The target was a bacterial SCP2 domain-containing protein.

Target sequence: MADKAKLEKRLDIMVERLADVGPDIAEDWGGTILFKATDLNTGWMMKFAMDGTIESLEERMDEEAATSIMEADSDTLLGIFNGDINPMEARAKGSMRAEKALDPLALIMPACIGPVDL

Starting binder sequence: SRLSPEELARLKIYGQKAFEWSIFFYGEEEGAKVARELYGKFVRQKLLRKAEERKRELGADPIPEAEEEYAEIHERFVAYVERELARRRGQ

Predicted complex (target, then binder):
Amino acid sequence: MADKAKLEKRLDIMVERLADVGPDIAEDWGGTILFKATDLNTGWMMKFAMDGTIESLEERMDEEAATSIMEADSDTLLGIFNGDINPMEARAKGSMRAEKALDPLALIMPACIGPVDL
Amino acid sequence: SRLSPEELARLKIYGQKAFEWSIFFYGEEEGAKVARELYGKFVRQKLLRKAEERKRELGADPIPEAEEEYAEIHERFVAYVERELARRRGQ
Repeated sequence: MADKAKLEKRLDIMVERLADVGPDIAEDWGGTILFKATDLNTGWMMKFAMDGTIESLEERMDEEAATSIMEADSDTLLGIFNGDINPMEARAKGSMRAEKALDPLALIMPACIGPVDL
Repeated sequence: SRLSPEELARLKIYGQKAFEWSIFFYGEEEGAKVARELYGKFVRQKLLRKAEERKRELGADPIPEAEEEYAEIHERFVAYVERELARRRGQ
């Protein structure tokens, strides 16, 4: 079980990486990605403004408002975010689930996860 | 006014990762289509935003050069996708 604070710090890094490219990849989208940590019984809503910048990152689980959902236990989420776990392998074996719209995940995650800032 | 070598390398890595996510979510045929569309949108918007800034600053119209650069980058990505699909199919 990963420390909740580690996940929050990593999500902040993802927000920072998206600050530069968000307008290029998410303009006119205005959606929200919910990251759920099943073992912590909580999640985070990453909401994009219509200009592609990140409007907010809130600890909140509103699945109905989310455009896309990525769900795993905290160790798996952190490993995916850090680039230590291959997200496709995690999903294939059921340790990560991606729900609702998948194309926002395919567009946005490559820009903000992994050990190297893109 | 063209993208730097560093910017181009980052776009290439981004496109390859977007391709991997897309084919995993949608399968090879639909995922490749999705990846080309997402990458094309991203690259085009980035280059057009950059060109519009220079148009305001310089007074010259850099949009034709930006469209040419977009076409070159997108063509290389499409070729990458085709090669990867062929490799996965053993062709």

All structures and binding effects described here were computed, not measured.

## Mutant 1: p.Ile13Val + p.Phe42Lys

In the starting binder, Ile13 of helix 1 had no steady target contact, while Phe42 of helix 2 lay against target Val21, Asp24 and Ile25. The pair was predicted to be severely damaging, and no reliable binding arrangement emerged. Lysine probably suited this partly hydrophobic patch poorly.

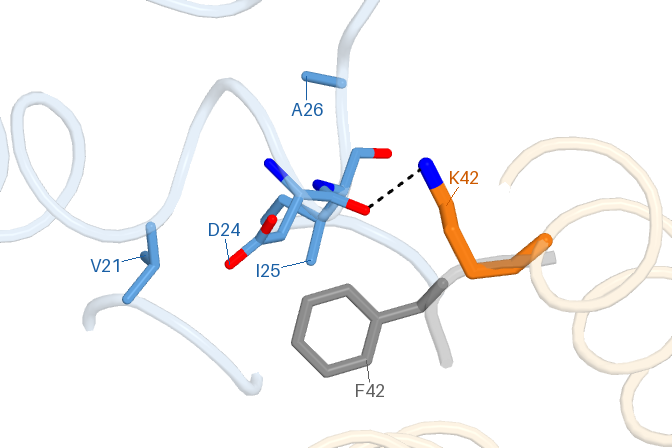
p.Phe42Lys near target Val21, Asp24 and Ile25, with the old side chain gray, the new one orange and target residues blue. Each close-up shows one of several predicted models, with close polar atoms joined by dashes; only those that persist from model to model count as bonds in the text.

## Mutant 2: p.Phe24Tyr + p.Phe25Asp

On helix 1, Phe24 touched target Met88, Arg91 and Ala92, and Phe25 touched target Arg91, Ala98, Leu102, Leu105 and Ala106. Predicted binding was stronger, making this the best design so far. Tyr24 stayed against target Met88 and Arg91, while Asp25 formed a salt bridge with that arginine and still met target Leu102. The charge pairing may have outweighed the lost hydrophobic contact.

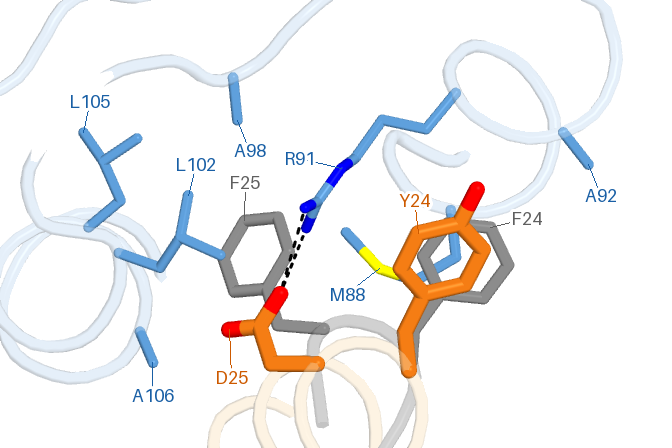
p.Phe24Tyr and p.Phe25Asp near target Met88, Arg91 and Leu102.

## Mutant 3: p.Tyr26Arg + p.Leu38Asn

Tyr26 hydrogen-bonded to target Asp103, and Leu38 of helix 2 rested on target Leu107. The combination was predicted to be beneficial and was carried forward. Arg26 made a salt bridge with target Asp103, and Asn38 kept the leucine contact. Charge complementarity plausibly helped, though neither substitution was tested alone.

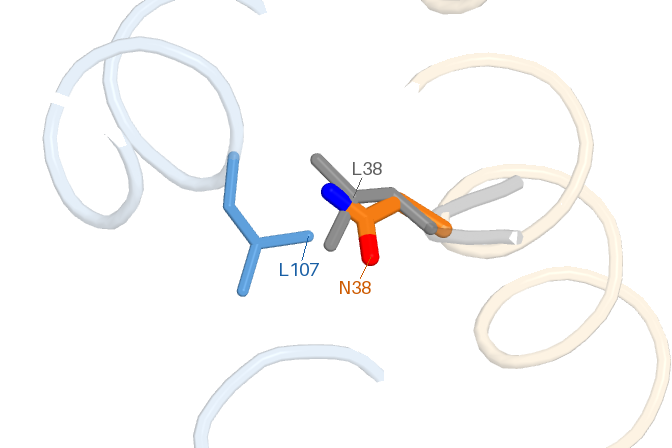
p.Leu38Asn beside target Leu107.

## Mutant 4: p.Tyr14Phe + p.Ser22Ile

Tyr14 of helix 1 lay against target Leu107, Pro110 and Ala111 and hydrogen-bonded to that leucine's backbone; Ser22 grazed target Ala106. Predicted binding fell sharply. Phe14 kept the ring contacts but lacked the hydroxyl for the hydrogen bond, a likely cost. Ile22 remained peripheral.

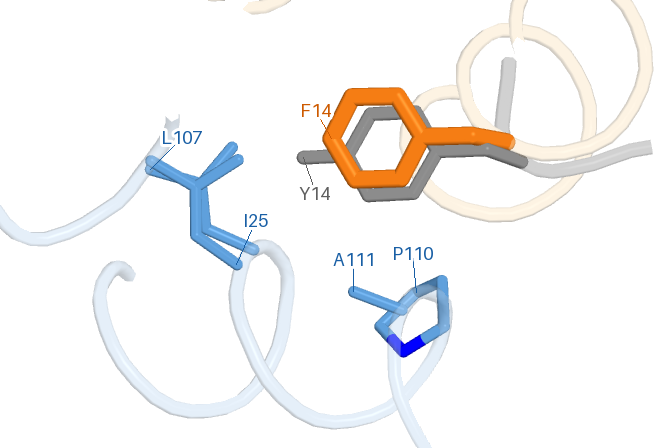
p.Tyr14Phe among target Leu107, Pro110 and Ala111.

## Mutant 5: p.Tyr14Arg + p.Arg49Ile

Along with Tyr14, this mutant replaced Arg49 of helix 2, which touched target Pro23 and paired with target Asp24. It was predicted to be highly deleterious and could not be placed with confidence. Losing the tyrosine's fit, the arginine's charge or both could explain this.

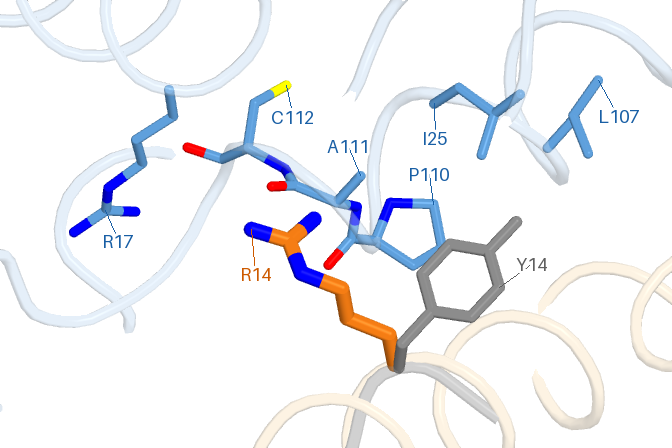
p.Tyr14Arg laid onto the earlier design's pose, near target Leu107, Pro110 and Ala111.

## Mutant 6: p.Arg10Glu + p.Phe42Lys

Arg10 had touched target Leu118 in the starting complex, and Phe42 covered target Val21, Asp24 and Ile25. Predicted binding was much weaker. Glu10 found no steady partner, and Lys42 retained only target Ile25. This second setback involving Lys42 suggested a need for a nonpolar side chain there.

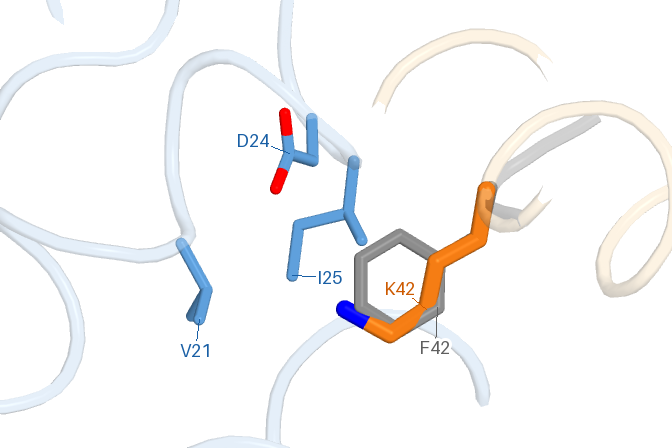
p.Phe42Lys facing target Val21, Asp24 and Ile25.

## Mutant 7: p.Asp25Ser + p.Phe42Trp

Asp25 paired with target Arg91, while Phe42 occupied the patch around target Ile25. Together the substitutions greatly reduced predicted binding, leaving the binder's position uncertain. Serine could not form the salt bridge, and tryptophan may have been too bulky.

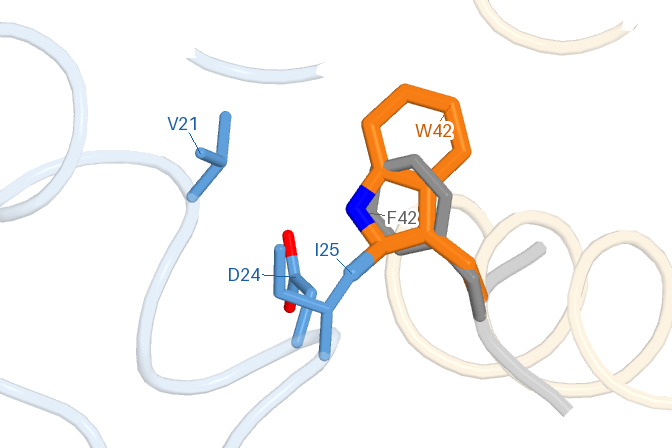
p.Phe42Trp beside target Val21, Asp24 and Ile25.

## Mutant 8: p.Phe42Leu + p.Gln45Arg

One turn beyond Phe42 and its patch, Gln45 touched target Asp24 and hydrogen-bonded to target Glu27. The pair was predicted to be neutral and was not adopted. Leu42 kept target Asp24 and Ile25 but lost Val21, and Arg45 bonded to the backbone of target Asp24. A smaller hydrophobic residue apparently sufficed, at least alongside Arg45.

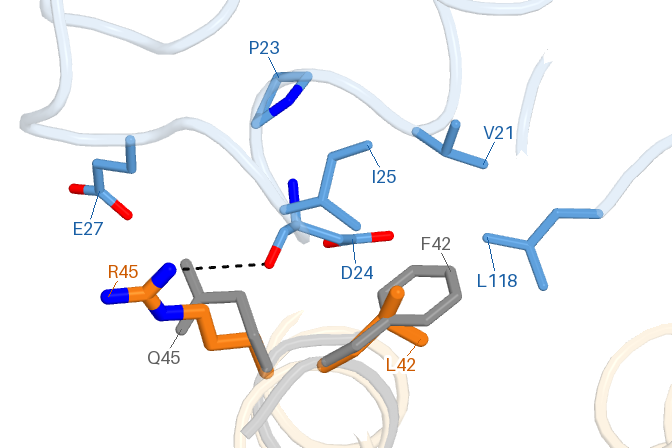
p.Phe42Leu and p.Gln45Arg near target Asp24, Ile25 and Glu27.

## Mutant 9: p.Ile13Ser + p.Gly40Ser + p.Lys46Arg

Ile13 and Gly40 had no steady target contacts, whereas Lys46 of helix 2 made a salt bridge with target Asp24. Predicted binding improved, and this became the best design so far. Arg46 bridged target Asp20 and Asp24 and also bonded to the former's backbone. Its broad guanidinium group, able to serve several oxygens at once, was the likeliest cause, although the serines, neither of which steadily touched the target, could have acted indirectly.

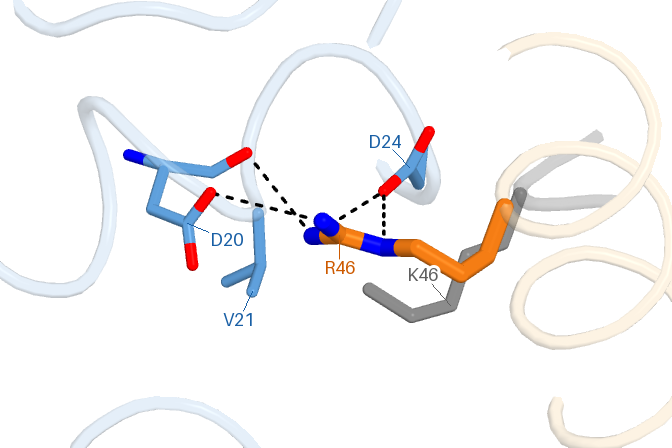
p.Lys46Arg near target Asp20 and Asp24.

## Mutant 10: p.Trp21Leu + p.Tyr24Thr

Trp21 of helix 1 nestled among target Pro87, Met88, Leu105, Ala106, Met109 and Pro110. Tyr24 touched target Met88 and Arg91 and bonded to the backbone of target Ala92. The mutant was predicted to be very damaging. Leu21 reached only target Pro87, Met88 and Pro110, and Thr24 only Met88, so the smaller side chains probably left this hydrophobic region underfilled.

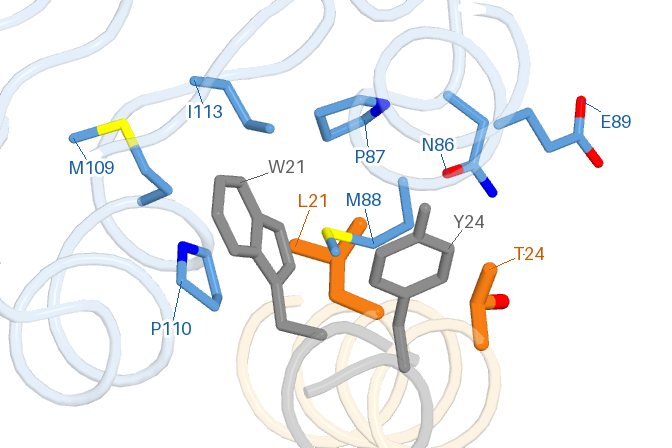
p.Trp21Leu and p.Tyr24Thr near target Pro87, Met88 and Pro110.

## Mutant 11: p.Glu20Leu + p.Arg49Ser

Glu20 brushed target Asn86 and Met88, while Arg49 bonded to the backbone of target Pro23 and paired with target Asp24 and Glu27. Predicted binding was far weaker. Leu20 stayed marginal, and Ser49 offered just a hydrogen bond to target Asp24. This acidic stretch seemed to favor a long, positive side chain.

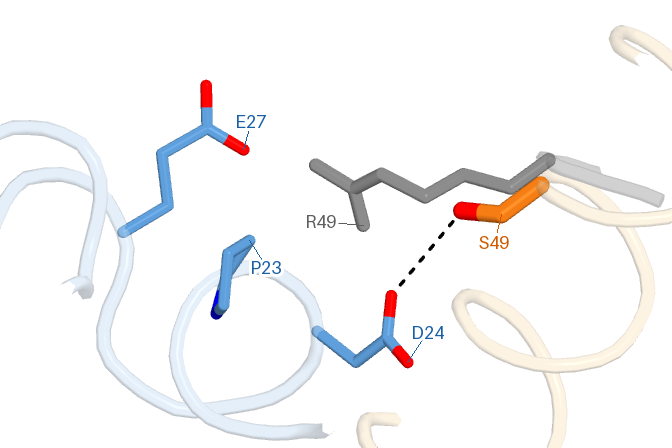
p.Arg49Ser opposite target Pro23, Asp24 and Glu27.

## Mutant 12: p.Glu20Asn + p.Tyr24Arg + p.Arg46Glu

Glu20 sat at the interface's edge, Tyr24 against target Met88 and Arg91, and Arg46 against target Asp20 and Asp24. The trio was predicted to be strongly deleterious, with no dependable complex. Repulsion was a plausible cause, since Arg24 would face a target arginine and Glu46 the target aspartates.

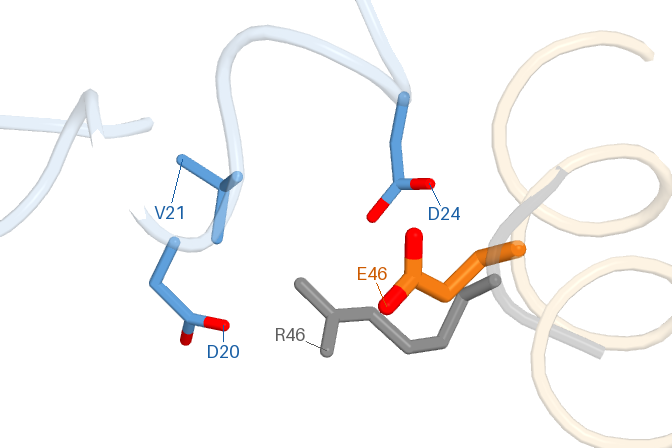
p.Arg46Glu laid onto the earlier design's pose, near target Asp20 and Asp24.

## Mutant 13: p.Trp21Val + p.Asp25Trp

Trp21 filled the hydrophobic region around target Met88 and Leu105, and Asp25 engaged target Arg91. Predicted binding was drastically reduced, and the placement was unreliable. A tryptophan one turn along apparently could not make up for the original ring and the salt bridge.

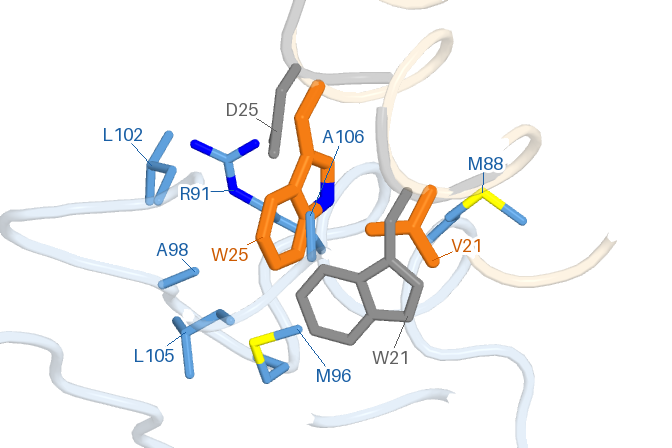
p.Trp21Val and p.Asp25Trp near target Met88, Arg91 and Leu105.

## Mutant 14: p.Tyr14Gly + p.Glu20Pro + p.Asn38Thr

Tyr14 and Asn38 both contacted target Leu107, while Glu20 skimmed target Asn86 and Met88. These substitutions were predicted to be severely deleterious and gave no trustworthy arrangement. Glycine removed the tyrosine's side-chain contacts, and both glycine and proline may have destabilized helix 1.

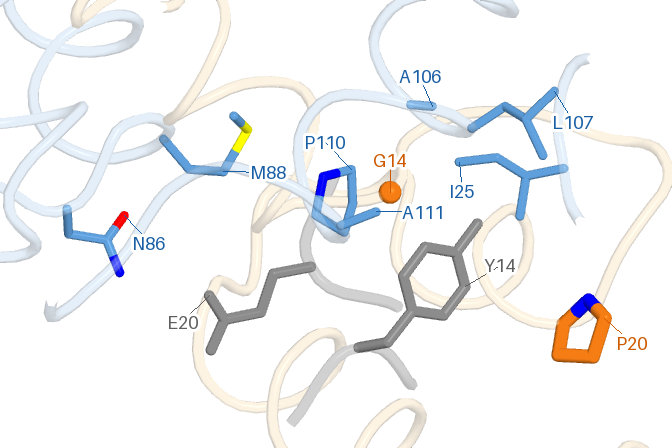
p.Tyr14Gly and p.Glu20Pro laid onto the earlier design's pose, near target Met88, Leu107 and Pro110.

## Mutant 15: p.Lys17Ile + p.Asp25Leu

Lys17 of helix 1 leaned on target Pro110, and Asp25 met target Arg91 and Leu102. Predicted binding dropped steeply. Ile17 added contact with target Ile113, but Leu25 kept only target Leu102, and binder Trp21 lost target Pro110. Extra hydrophobicity seemed a poor exchange for the salt bridge.

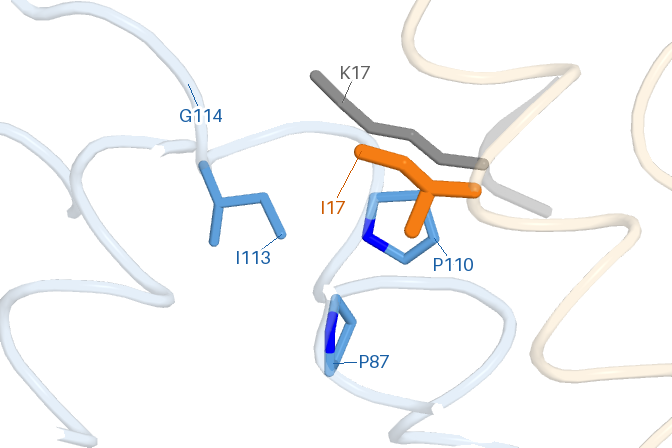
p.Lys17Ile beside target Pro110 and Ile113.

## Mutant 16: p.Ala18Val + p.Asn38Met

Ala18 touched target Pro110, and Asn38 touched target Leu107. The substitutions were predicted to be tolerated, without a gain, and were not kept. Val18 preserved its contact, and Met38 additionally reached target Asp103. Losses elsewhere, including binder Trp21's contact with target Pro110, may have offset any benefit.

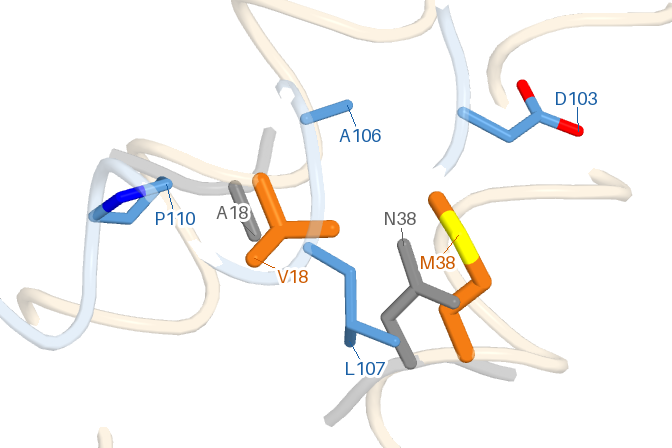
p.Ala18Val and p.Asn38Met near target Asp103, Leu107 and Pro110.

## Mutant 17: p.Glu20Pro + p.Arg26Lys

Glu20 lightly touched target Asn86 and Met88, and Arg26 paired with target Asp103. Predicted binding was weaker. Lys26 preserved the salt bridge, so suspicion fell on Pro20, which grazed target Met88 and may have distorted the helix: neighboring Trp21 lost contact with target Pro110.

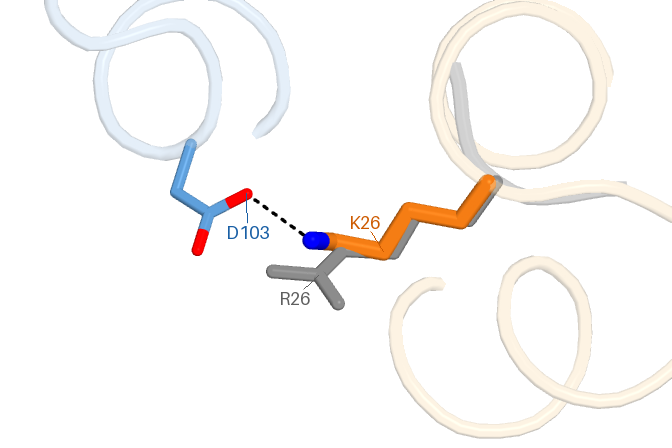
p.Arg26Lys opposite target Asp103.

## Mutant 18: p.Lys17Arg + p.Tyr24Phe + p.Arg26Gln

Lys17 rested on target Pro110, Tyr24 bonded to the backbone of target Ala92, and Arg26 paired with target Asp103. Predicted binding was essentially unchanged, so the best design so far stood. Arg17 gained hydrogen bonds to the backbone of target Pro110 and Ile113. These perhaps compensated for Phe24, which kept its ring contacts without the hydrogen bond, and Gln26, which hardly reached the aspartate.

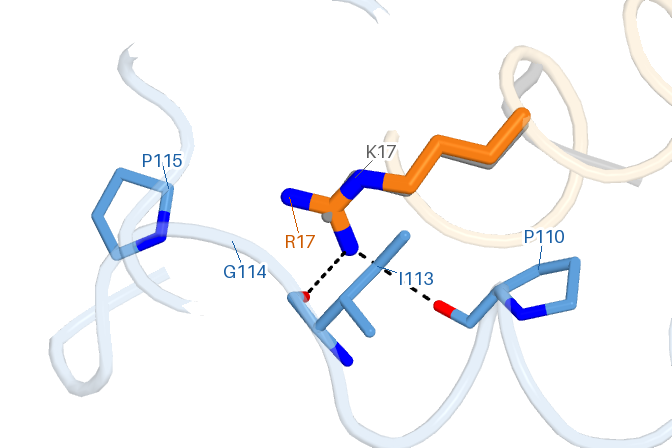
p.Lys17Arg near target Pro110 and Ile113.

## Mutant 19: p.Trp21Val + p.Asp25Glu + p.Arg49His

Trp21 sat in its hydrophobic site, Asp25 paired with target Arg91, and Arg49 paired with target Asp24 and Glu27. The set was predicted to be highly damaging, and its position on the target was uncertain. Glu25 conserved the charge, making the small valine and the shorter, mostly uncharged histidine the likelier causes.

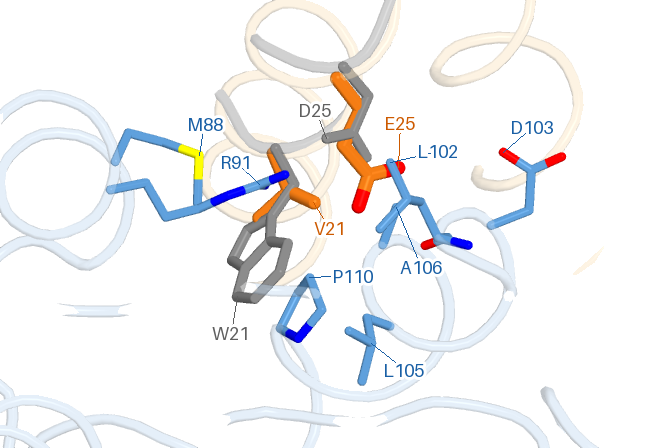
p.Trp21Val and p.Asp25Glu laid onto the earlier design's pose, near target Met88, Arg91 and Leu105.

## The final design

Mutant 9 was the best overall, carrying p.Ile13Ser + p.Phe24Tyr + p.Phe25Asp + p.Tyr26Arg + p.Leu38Asn + p.Gly40Ser + p.Lys46Arg. Its predicted binding was far stronger than the starting binder's, and its interface was modelled with confidence.

Final binder sequence: SRLSPEELARLKSYGQKAFEWSIYDRGEEEGAKVARENYSKFVRQRLLRKAEERKRELGADPIPEAEEEYAEIHERFVAYVERELARRRGQ

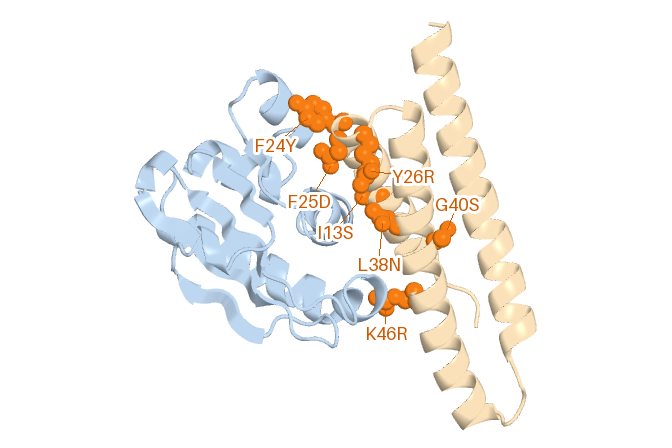
The final complex, with the target pale blue, the binder pale orange and side chains that differ from the start as orange spheres.

Because substitutions always came in groups, each positional preference was an inference. On binder helix 1, the predictions favored Trp21 filling the hydrophobic site around target Met88, Leu105 and Pro110, Tyr14 bonding to the backbone of target Leu107, an aromatic ring at position 24, and Asp25 opposite target Arg91. Arg26 complemented target Asp103 but appeared replaceable alongside other changes, and positions 17, 18 and 38 allowed some variation.

On binder helix 2, the predictions favored phenylalanine or leucine at position 42 against target Ile25, with Arg46 and Arg49 facing the acidic stretch of target Asp20, Asp24 and Glu27. They argued against shrinking Trp21, removing Tyr14's hydroxyl, placing lysine or tryptophan at position 42, giving up the charges at positions 25, 46 and 49, or putting proline within helix 1.